Shaping a nanobody to the surface of Gp323

This site on Gp323 poses a mixed chemical problem. Helices set acidic and basic side chains beside aromatic ones, while neighbouring loops offer backbone groups that can hydrogen bond. A binder has to cover the greasy parts without leaving polar groups stranded.

The target sequence is: MKQIDECLDRFFSGMPPLKHKWQARWHKDYSHIMILFHYQHVVLVYDTNEKKIQYEWWEVPTDKRGLDAAKEYLKRNNL

The starting nanobody is: EVQLVESGGGVVQPGGSLRLSCVASRIIVGSTVMAWYRQTPGNQRDWLATIFISGRTSYADSVKGRFTVSRDNAKNTVYLQMNSLRPEDTALYYCRDVLNQYWGQGTLVTVSS

Folding the sequences together gives this model.
Amino acid sequence: MKQIDECLDRFFSGMPPLKHKWQARWHKDYSHIMILFHYQHVVLVYDTNEKKIQYEWWEVPTDKRGLDAAKEYLKRNNL
Amino acid sequence: EVQLVESGGGVVQPGGSLRLSCVASRIIVGSTVMAWYRQTPGNQRDWLATIFISGRTSYADSVKGRFTVSRDNAKNTVYLQMNSLRPEDTALYYCRDVLNQYWGQGTLVTVSS
């Protein structure tokens, strides 16, 4: 998904997120935890140090496509 | 403690070149995402370039074609090659470990005629 690739490229390069439906942010309390949002929903919580998914969620196909694209991005970039 | 130490800054004429180095300790540069930023007084740090774990690179539009980020895993060092320098490139340049959110101390680049 181009939207996920752009979202995560901005996030991992350290740029502020664009005002889009997909956003990635660092957890406010844990500096190595990424949180991926679709609208207001948390879809993925990821530990960038241990390279482990802490939480994942989807309800509709668009959530699942974004979640899967994010997992693929992380694997492809060895994150 | 993780340390990121930038060097290679200095004074150059417009059109000149510099290569910045970022030597890391207590982290492995090839196992994290490393980036370069710059900052002028009174402004936020601006993102310039990123090198991902895979070696893929990404650049801000303002430096694309003039700056190149690279890495030497054997020396645990990340480089920023800066060509065709302009007065507006004058800034304090920082390297950053993006995944662990560590910053270096910065190295000053001054481009003046």

Residues are numbered sequentially along each chain, not by an antibody convention. All structures and outcomes here are computed predictions, and none has been checked in the lab.

At the start, the binder's Phe52, Val98 and Leu99 gather around the target's Phe12. Its Trp47 and Thr50 meet the target's Ser13, and its Arg56 forms a salt bridge with the target's Asp9. Each candidate mutates the running best, initially this design, and is compared with it.

1. What does F52L do in CDR2? It ranks lower. The binder's Phe52 rests against the target's Phe12, and with leucine no reliable pose emerges. Leucine is still hydrophobic, so the ring's breadth or flatness may be what matters.

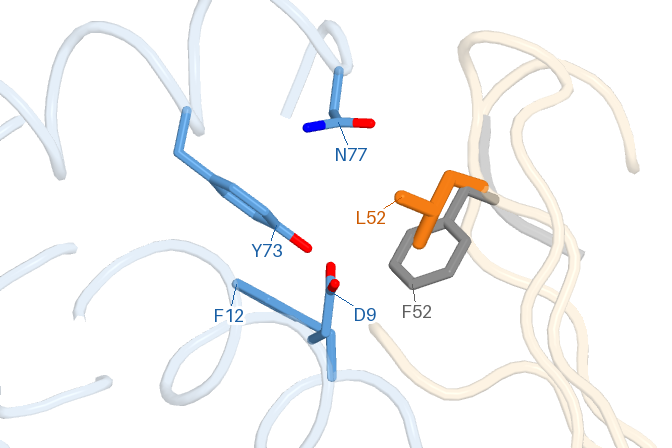
F52L near the target's Asp9, Phe12, Tyr73 and Asn77, with the old side chain gray, the new one orange and target residues blue. Here and below, any dashes link polar atoms that lie close in one sampled model; the text counts only contacts that most of the models share.

2. How does N100W fare in CDR3? This candidate ranks lower. The binder's Asn100 only grazes the target's Asn49, and the tryptophan version cannot be placed with confidence. So faint an original contact does little to explain the drop.

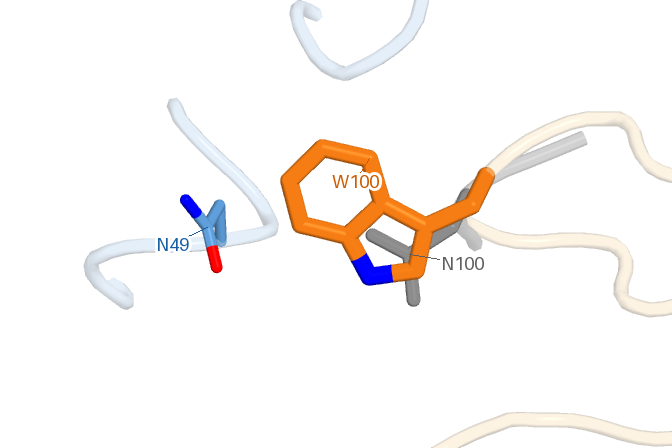
N100W beside the target's Asn49.

3. What about F52Y together with R96M? The pair ranks lower, with an uncertain pose. Tyrosine adds a hydroxyl to the ring lying on the target's Phe12, while methionine removes a CDR3 charge at the fringe of the target's Gly14 and Trp26. Either could be responsible.

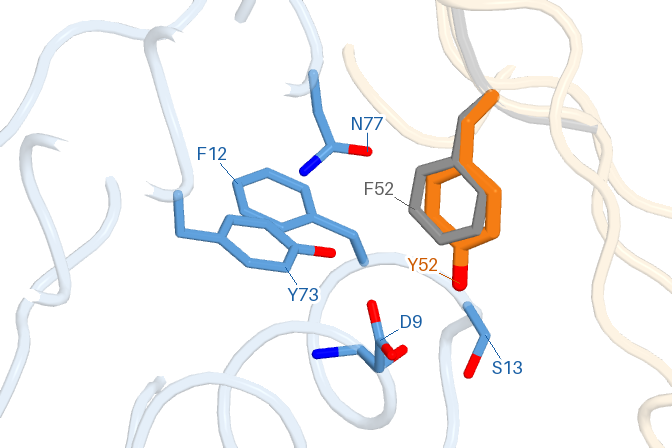
F52Y laid onto the earlier design's pose, near the target's Asp9, Phe12 and Tyr73.

4. Does CDR2 suit I53F? The mutation ranks lower. The binder's Ile53 leans on the target's Asn78, and phenylalanine leaves the docking unresolved. A rigid ring may fit this polar loop less readily than a compact, branched side chain.

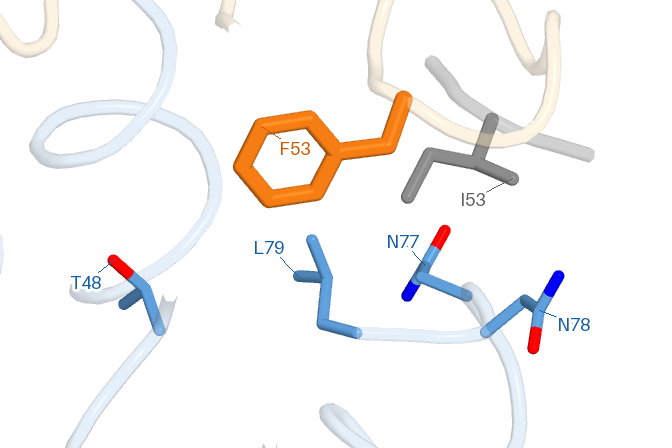
I53F with the target's Asn77, Asn78 and Leu79.

5. What happens with L99Q in CDR3? The design ranks lower and has no dependable pose. The binder's Leu99 nestles against the target's Phe12, Thr48 and Leu79. That mostly nonpolar patch probably offers little to glutamine's amide.

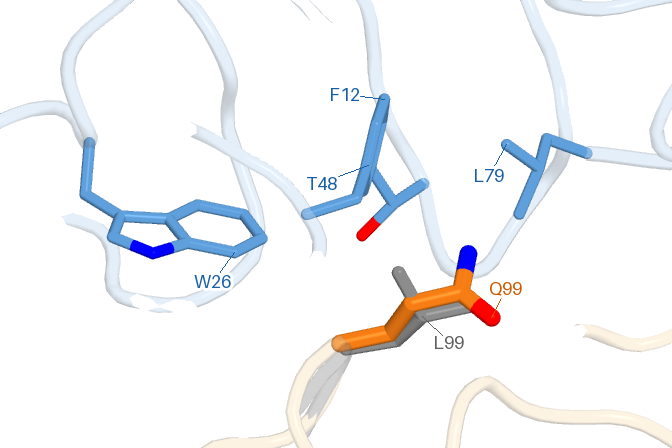
L99Q laid onto the earlier design's pose, near the target's Phe12, Thr48 and Leu79.

6. And N100L? It ranks lower, again without a trustworthy pose. The light touch on the target's Asn49 gives no clear reason. Since leucine and tryptophan both fall behind, the binder's asparagine may help shape CDR3 or simply suit an exposed position.

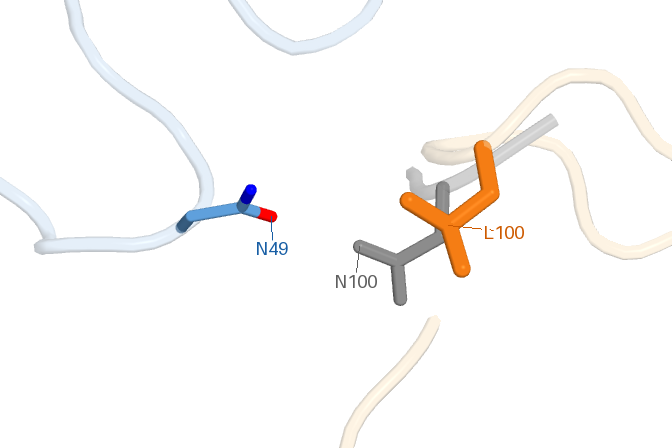
N100L beside the target's Asn49.

7. Where does V98D land in the ranking? Lower, with no convincing placement of the binder. Its Val98, in CDR3, sits against the target's Phe12. Aspartate is similar in size but charged, and shedding its water beside an aromatic ring is likely to be costly.

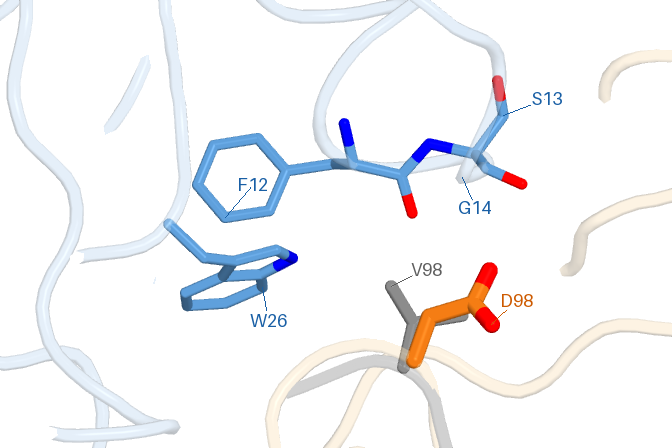
V98D laid onto the earlier design's pose, near the target's Phe12, Ser13 and Gly14.

8. How do R96Y and L99V work together? They rank lower, and the pose is uncertain. Valine shortens the side chain that reaches the target's Phe12, Thr48 and Leu79, while tyrosine replaces an arginine that skims the target's Gly14 and Trp26. Their effects cannot be separated.

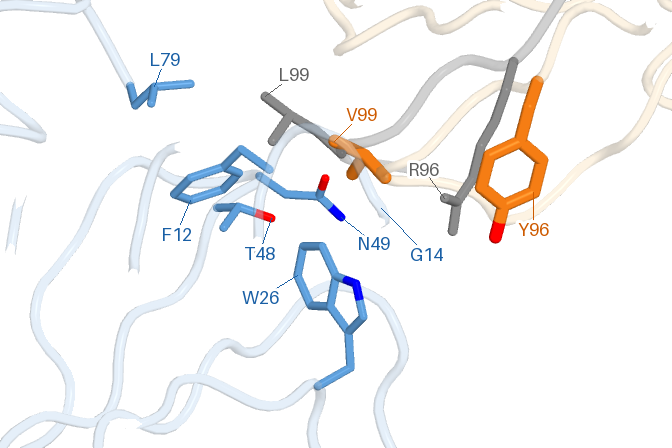
R96Y and L99V with the target's Phe12, Gly14, Trp26 and Leu79.

9. What comes of A35H in CDR1? The candidate ranks lower. The binder's Ala35 just brushes the target's Ser13, and histidine yields no settled pose. There may be too little space here for a ring.

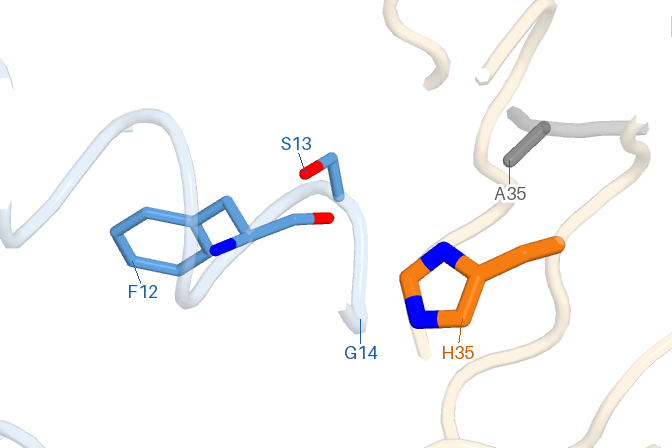
A35H near the target's Phe12, Ser13 and Gly14.

10. What difference does V98I make? It ranks higher and becomes the running best. Like valine, isoleucine lies against the target's Phe12. Its extra carbon plausibly fills the space a little better while keeping the same branched, nonpolar character.

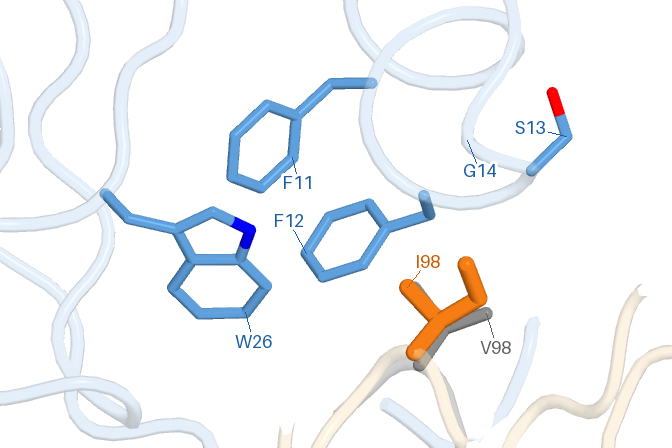
V98I with the target's Phe12, Ser13 and Trp26.

11. How does S58R play out in CDR2? It ranks far higher and is carried forward. The binder's Ser58 has no lasting contact with the target, whereas arginine forms salt bridges with the target's Glu6 and Asp9 and lies along its Met15. The target's positively charged Arg10 is close by, but pairing with the acids appears to outweigh any repulsion.

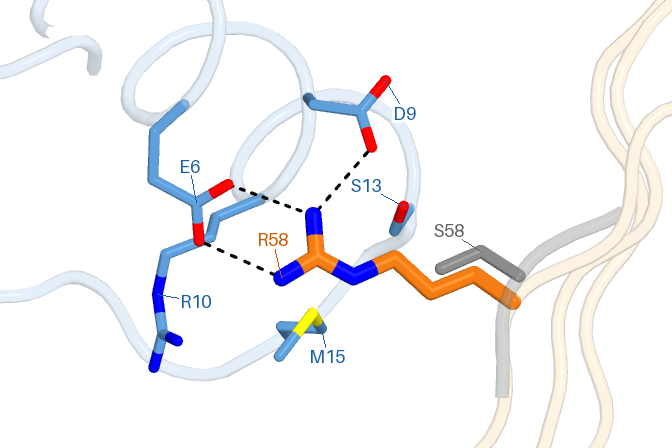
S58R with the target's Glu6, Asp9, Arg10 and Met15.

12. What follows from F52S? The design ranks far lower. The binder's Phe52 now covers the target's Phe12 and Ser13, and with serine no credible pose remains. Removing the ring probably leaves a gap that so small a side chain cannot fill.

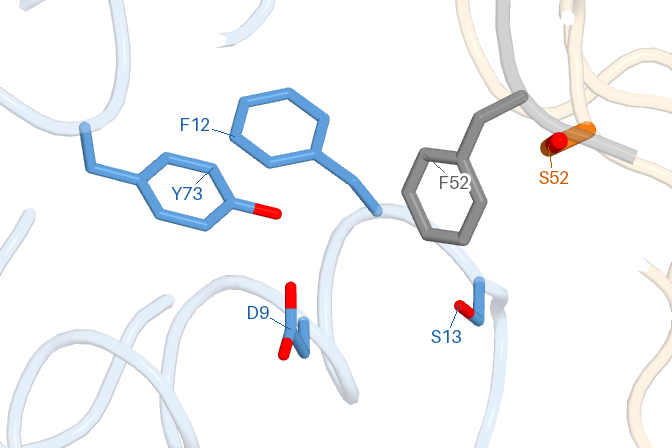
F52S near the target's Asp9, Phe12 and Ser13.

13. What is the effect of R58L? It ranks lower. Leucine touches the target's Asp9 but gives up the salt bridges and the contact with the target's Met15. Hydrogen bonds around the target's Ser13 also shift, with the binder's Trp47 losing its hold on the backbone and its Tyr37 gaining one. Escaping the like charge of the target's Arg10 does not seem to repay the losses.

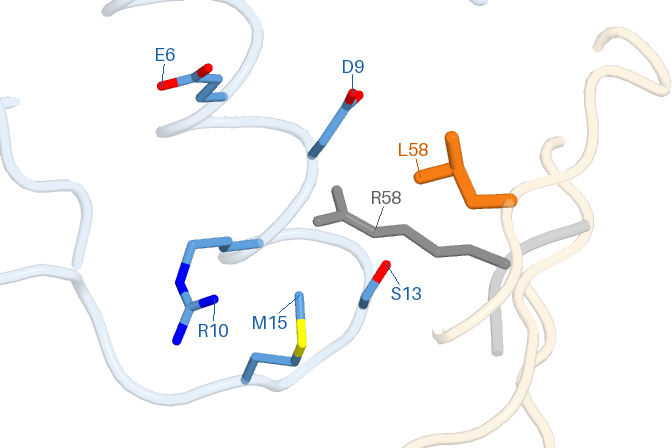
R58L with the target's Glu6, Asp9, Arg10 and Met15.

14. What do V33N and S54T do as a pair? They rank higher and join the running best. In CDR1, Val33 hardly reaches the target's Phe12 and Leu79, while asparagine hydrogen bonds to the backbone of that Phe12. In CDR2, threonine meets the target's Asn77, where serine had no stable contact. The binder's Phe52 also trades the target's Phe12 for Asp9. Either mutation, or both, could account for the gain.

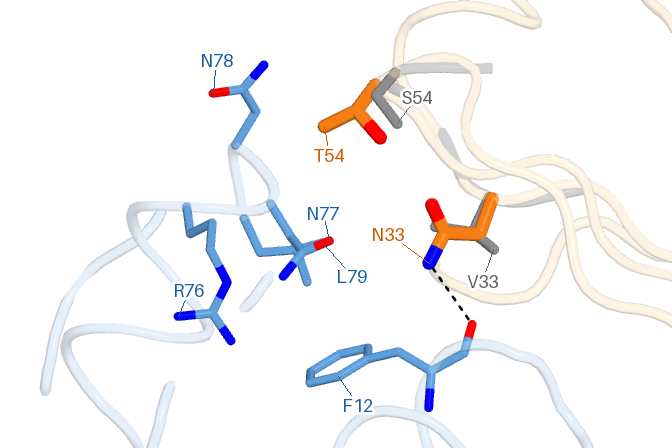
V33N and S54T with the target's Phe12, Asn77 and Leu79.

15. How about I98R with N100L? This combination ranks lower. Arginine hydrogen bonds to the backbone of the target's Phe11 and touches its Ser13 and Gly14, but loses isoleucine's packing against its Phe12. The binder's Tyr37 also lets go of the target's Gly14. Leucine stays at the margin by the target's Asn49, and since N100L ranked lower alone, arginine need not be the cause.

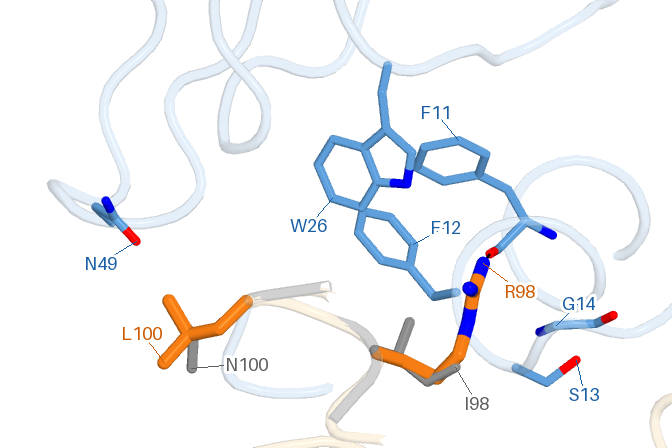
I98R and N100L with the target's Phe11, Phe12, Gly14 and Asn49.

16. Does Q101R shift the ranking? It ranks about the same, so the running best keeps glutamine. Both CDR3 side chains rest on the target's Trp26 and Ser31 and hydrogen bond to the latter's backbone. The binder's Leu99 backbone gains a hydrogen bond to the target's His32, without evident benefit.

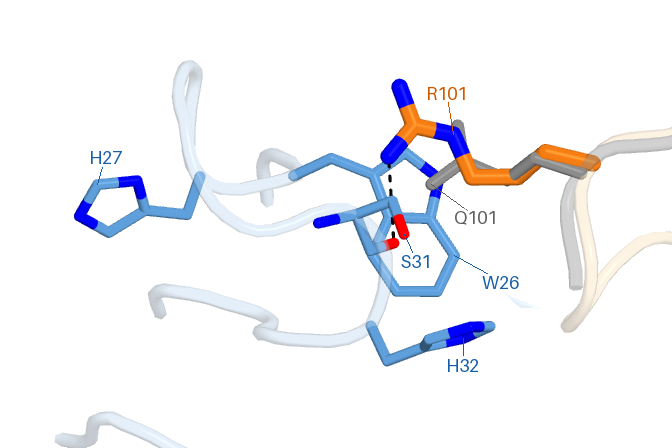
Q101R with the target's Trp26, Ser31 and His32.

17. Where do T54D and L99W leave the design? It ranks far lower, with no secure pose. Aspartate puts a charge where threonine meets the target's Asn77, and tryptophan adds considerable bulk where leucine fits against the target's Phe12 and Leu79. Crowding is plausible, but neither mutation is tested alone.

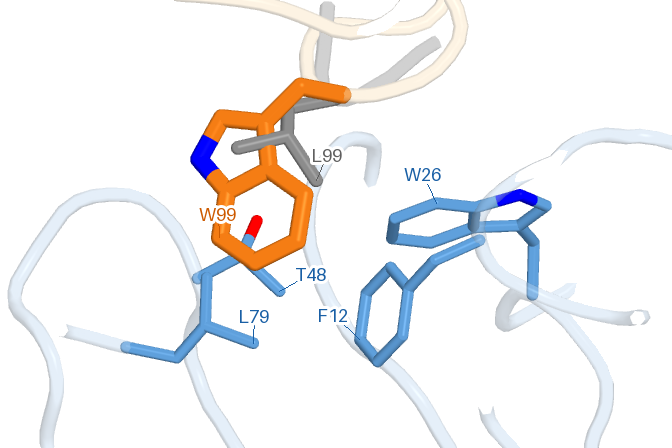
L99W near the target's Phe12, Thr48 and Leu79.

18. What results from R58K plus I98F? The candidate ranks far lower and cannot be docked reliably. Lysine keeps the charge but lacks arginine's broad, forked tip for bridging the target's Glu6 and Asp9. Phenylalanine may be too large for isoleucine's place against the target's Phe12 and Ser13. The drop could come from either.

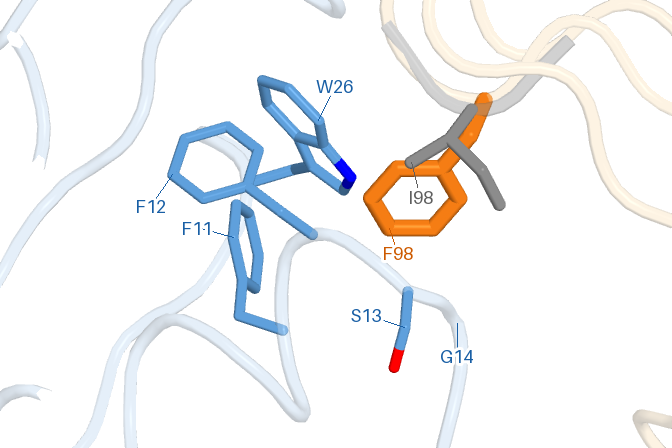
I98F near the target's Phe12, Ser13 and Trp26.

19. How does I98V with L99I compare? It ranks about level, and the running best stands. Valine keeps contact with the target's Phe12 and Ser13 and adds its Gly14. Isoleucine at 99 holds the target's Leu79 but not its Phe12, and the binder's Gln101 no longer packs against the target's Ser31. These modest rearrangements may offset one another.

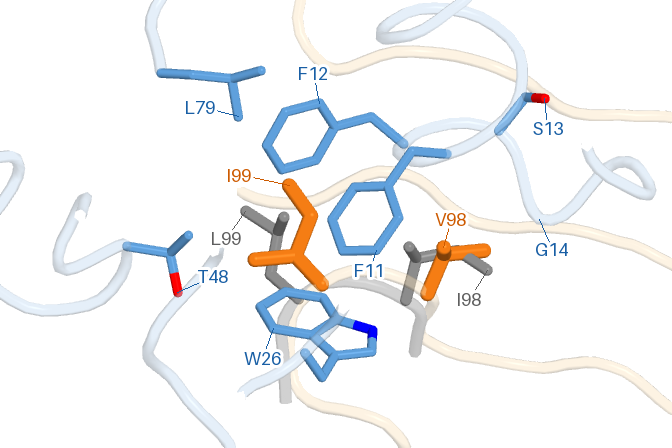
I98V and L99I with the target's Phe12, Gly14 and Leu79.

The best design overall is candidate 14, carrying V33N, S54T, S58R and V98I. It ranks far higher than the start, and its interface is predicted with confidence.

Its sequence is: EVQLVESGGGVVQPGGSLRLSCVASRIIVGSTNMAWYRQTPGNQRDWLATIFITGRTRYADSVKGRFTVSRDNAKNTVYLQMNSLRPEDTALYYCRDILNQYWGQGTLVTVSS

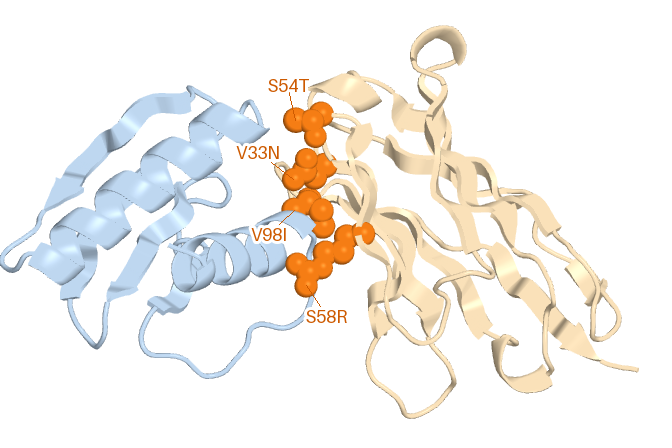
The whole final complex, with the target pale blue, the binder pale orange and side chains that differ from the start as orange spheres.

So what does Gp323 want? The predictions favor positive charge facing its Glu6 and Asp9. Arginine at binder position 58 gives the largest gain, alongside Arg56, which pairs with the target's Asp9 and hydrogen bonds to its Asn77. They also favor medium-sized aliphatic side chains at binder positions 98 and 99, covering the target's Phe12 and Leu79, and phenylalanine at 52, which ends up against the target's Asp9 and Ser13.

The target's backbone from Phe12 to Gly14 takes hydrogen bonds from the binder's Asn33, Tyr37, Trp47 and Thr50. The binder's Thr54 rests on the target's Asn77, though its benefit is seen only together with Asn33. At binder position 101, glutamine and arginine serve similarly against the target's Trp26 and Ser31.

The predictions argue against shrinking the binder's Phe52, putting aspartate at 98 or glutamine at 99, placing rings at 35 or 53, and using leucine at 58 or leucine or tryptophan at 100. Large aromatics at 98 and 99 also look risky, although they appear only in paired mutations.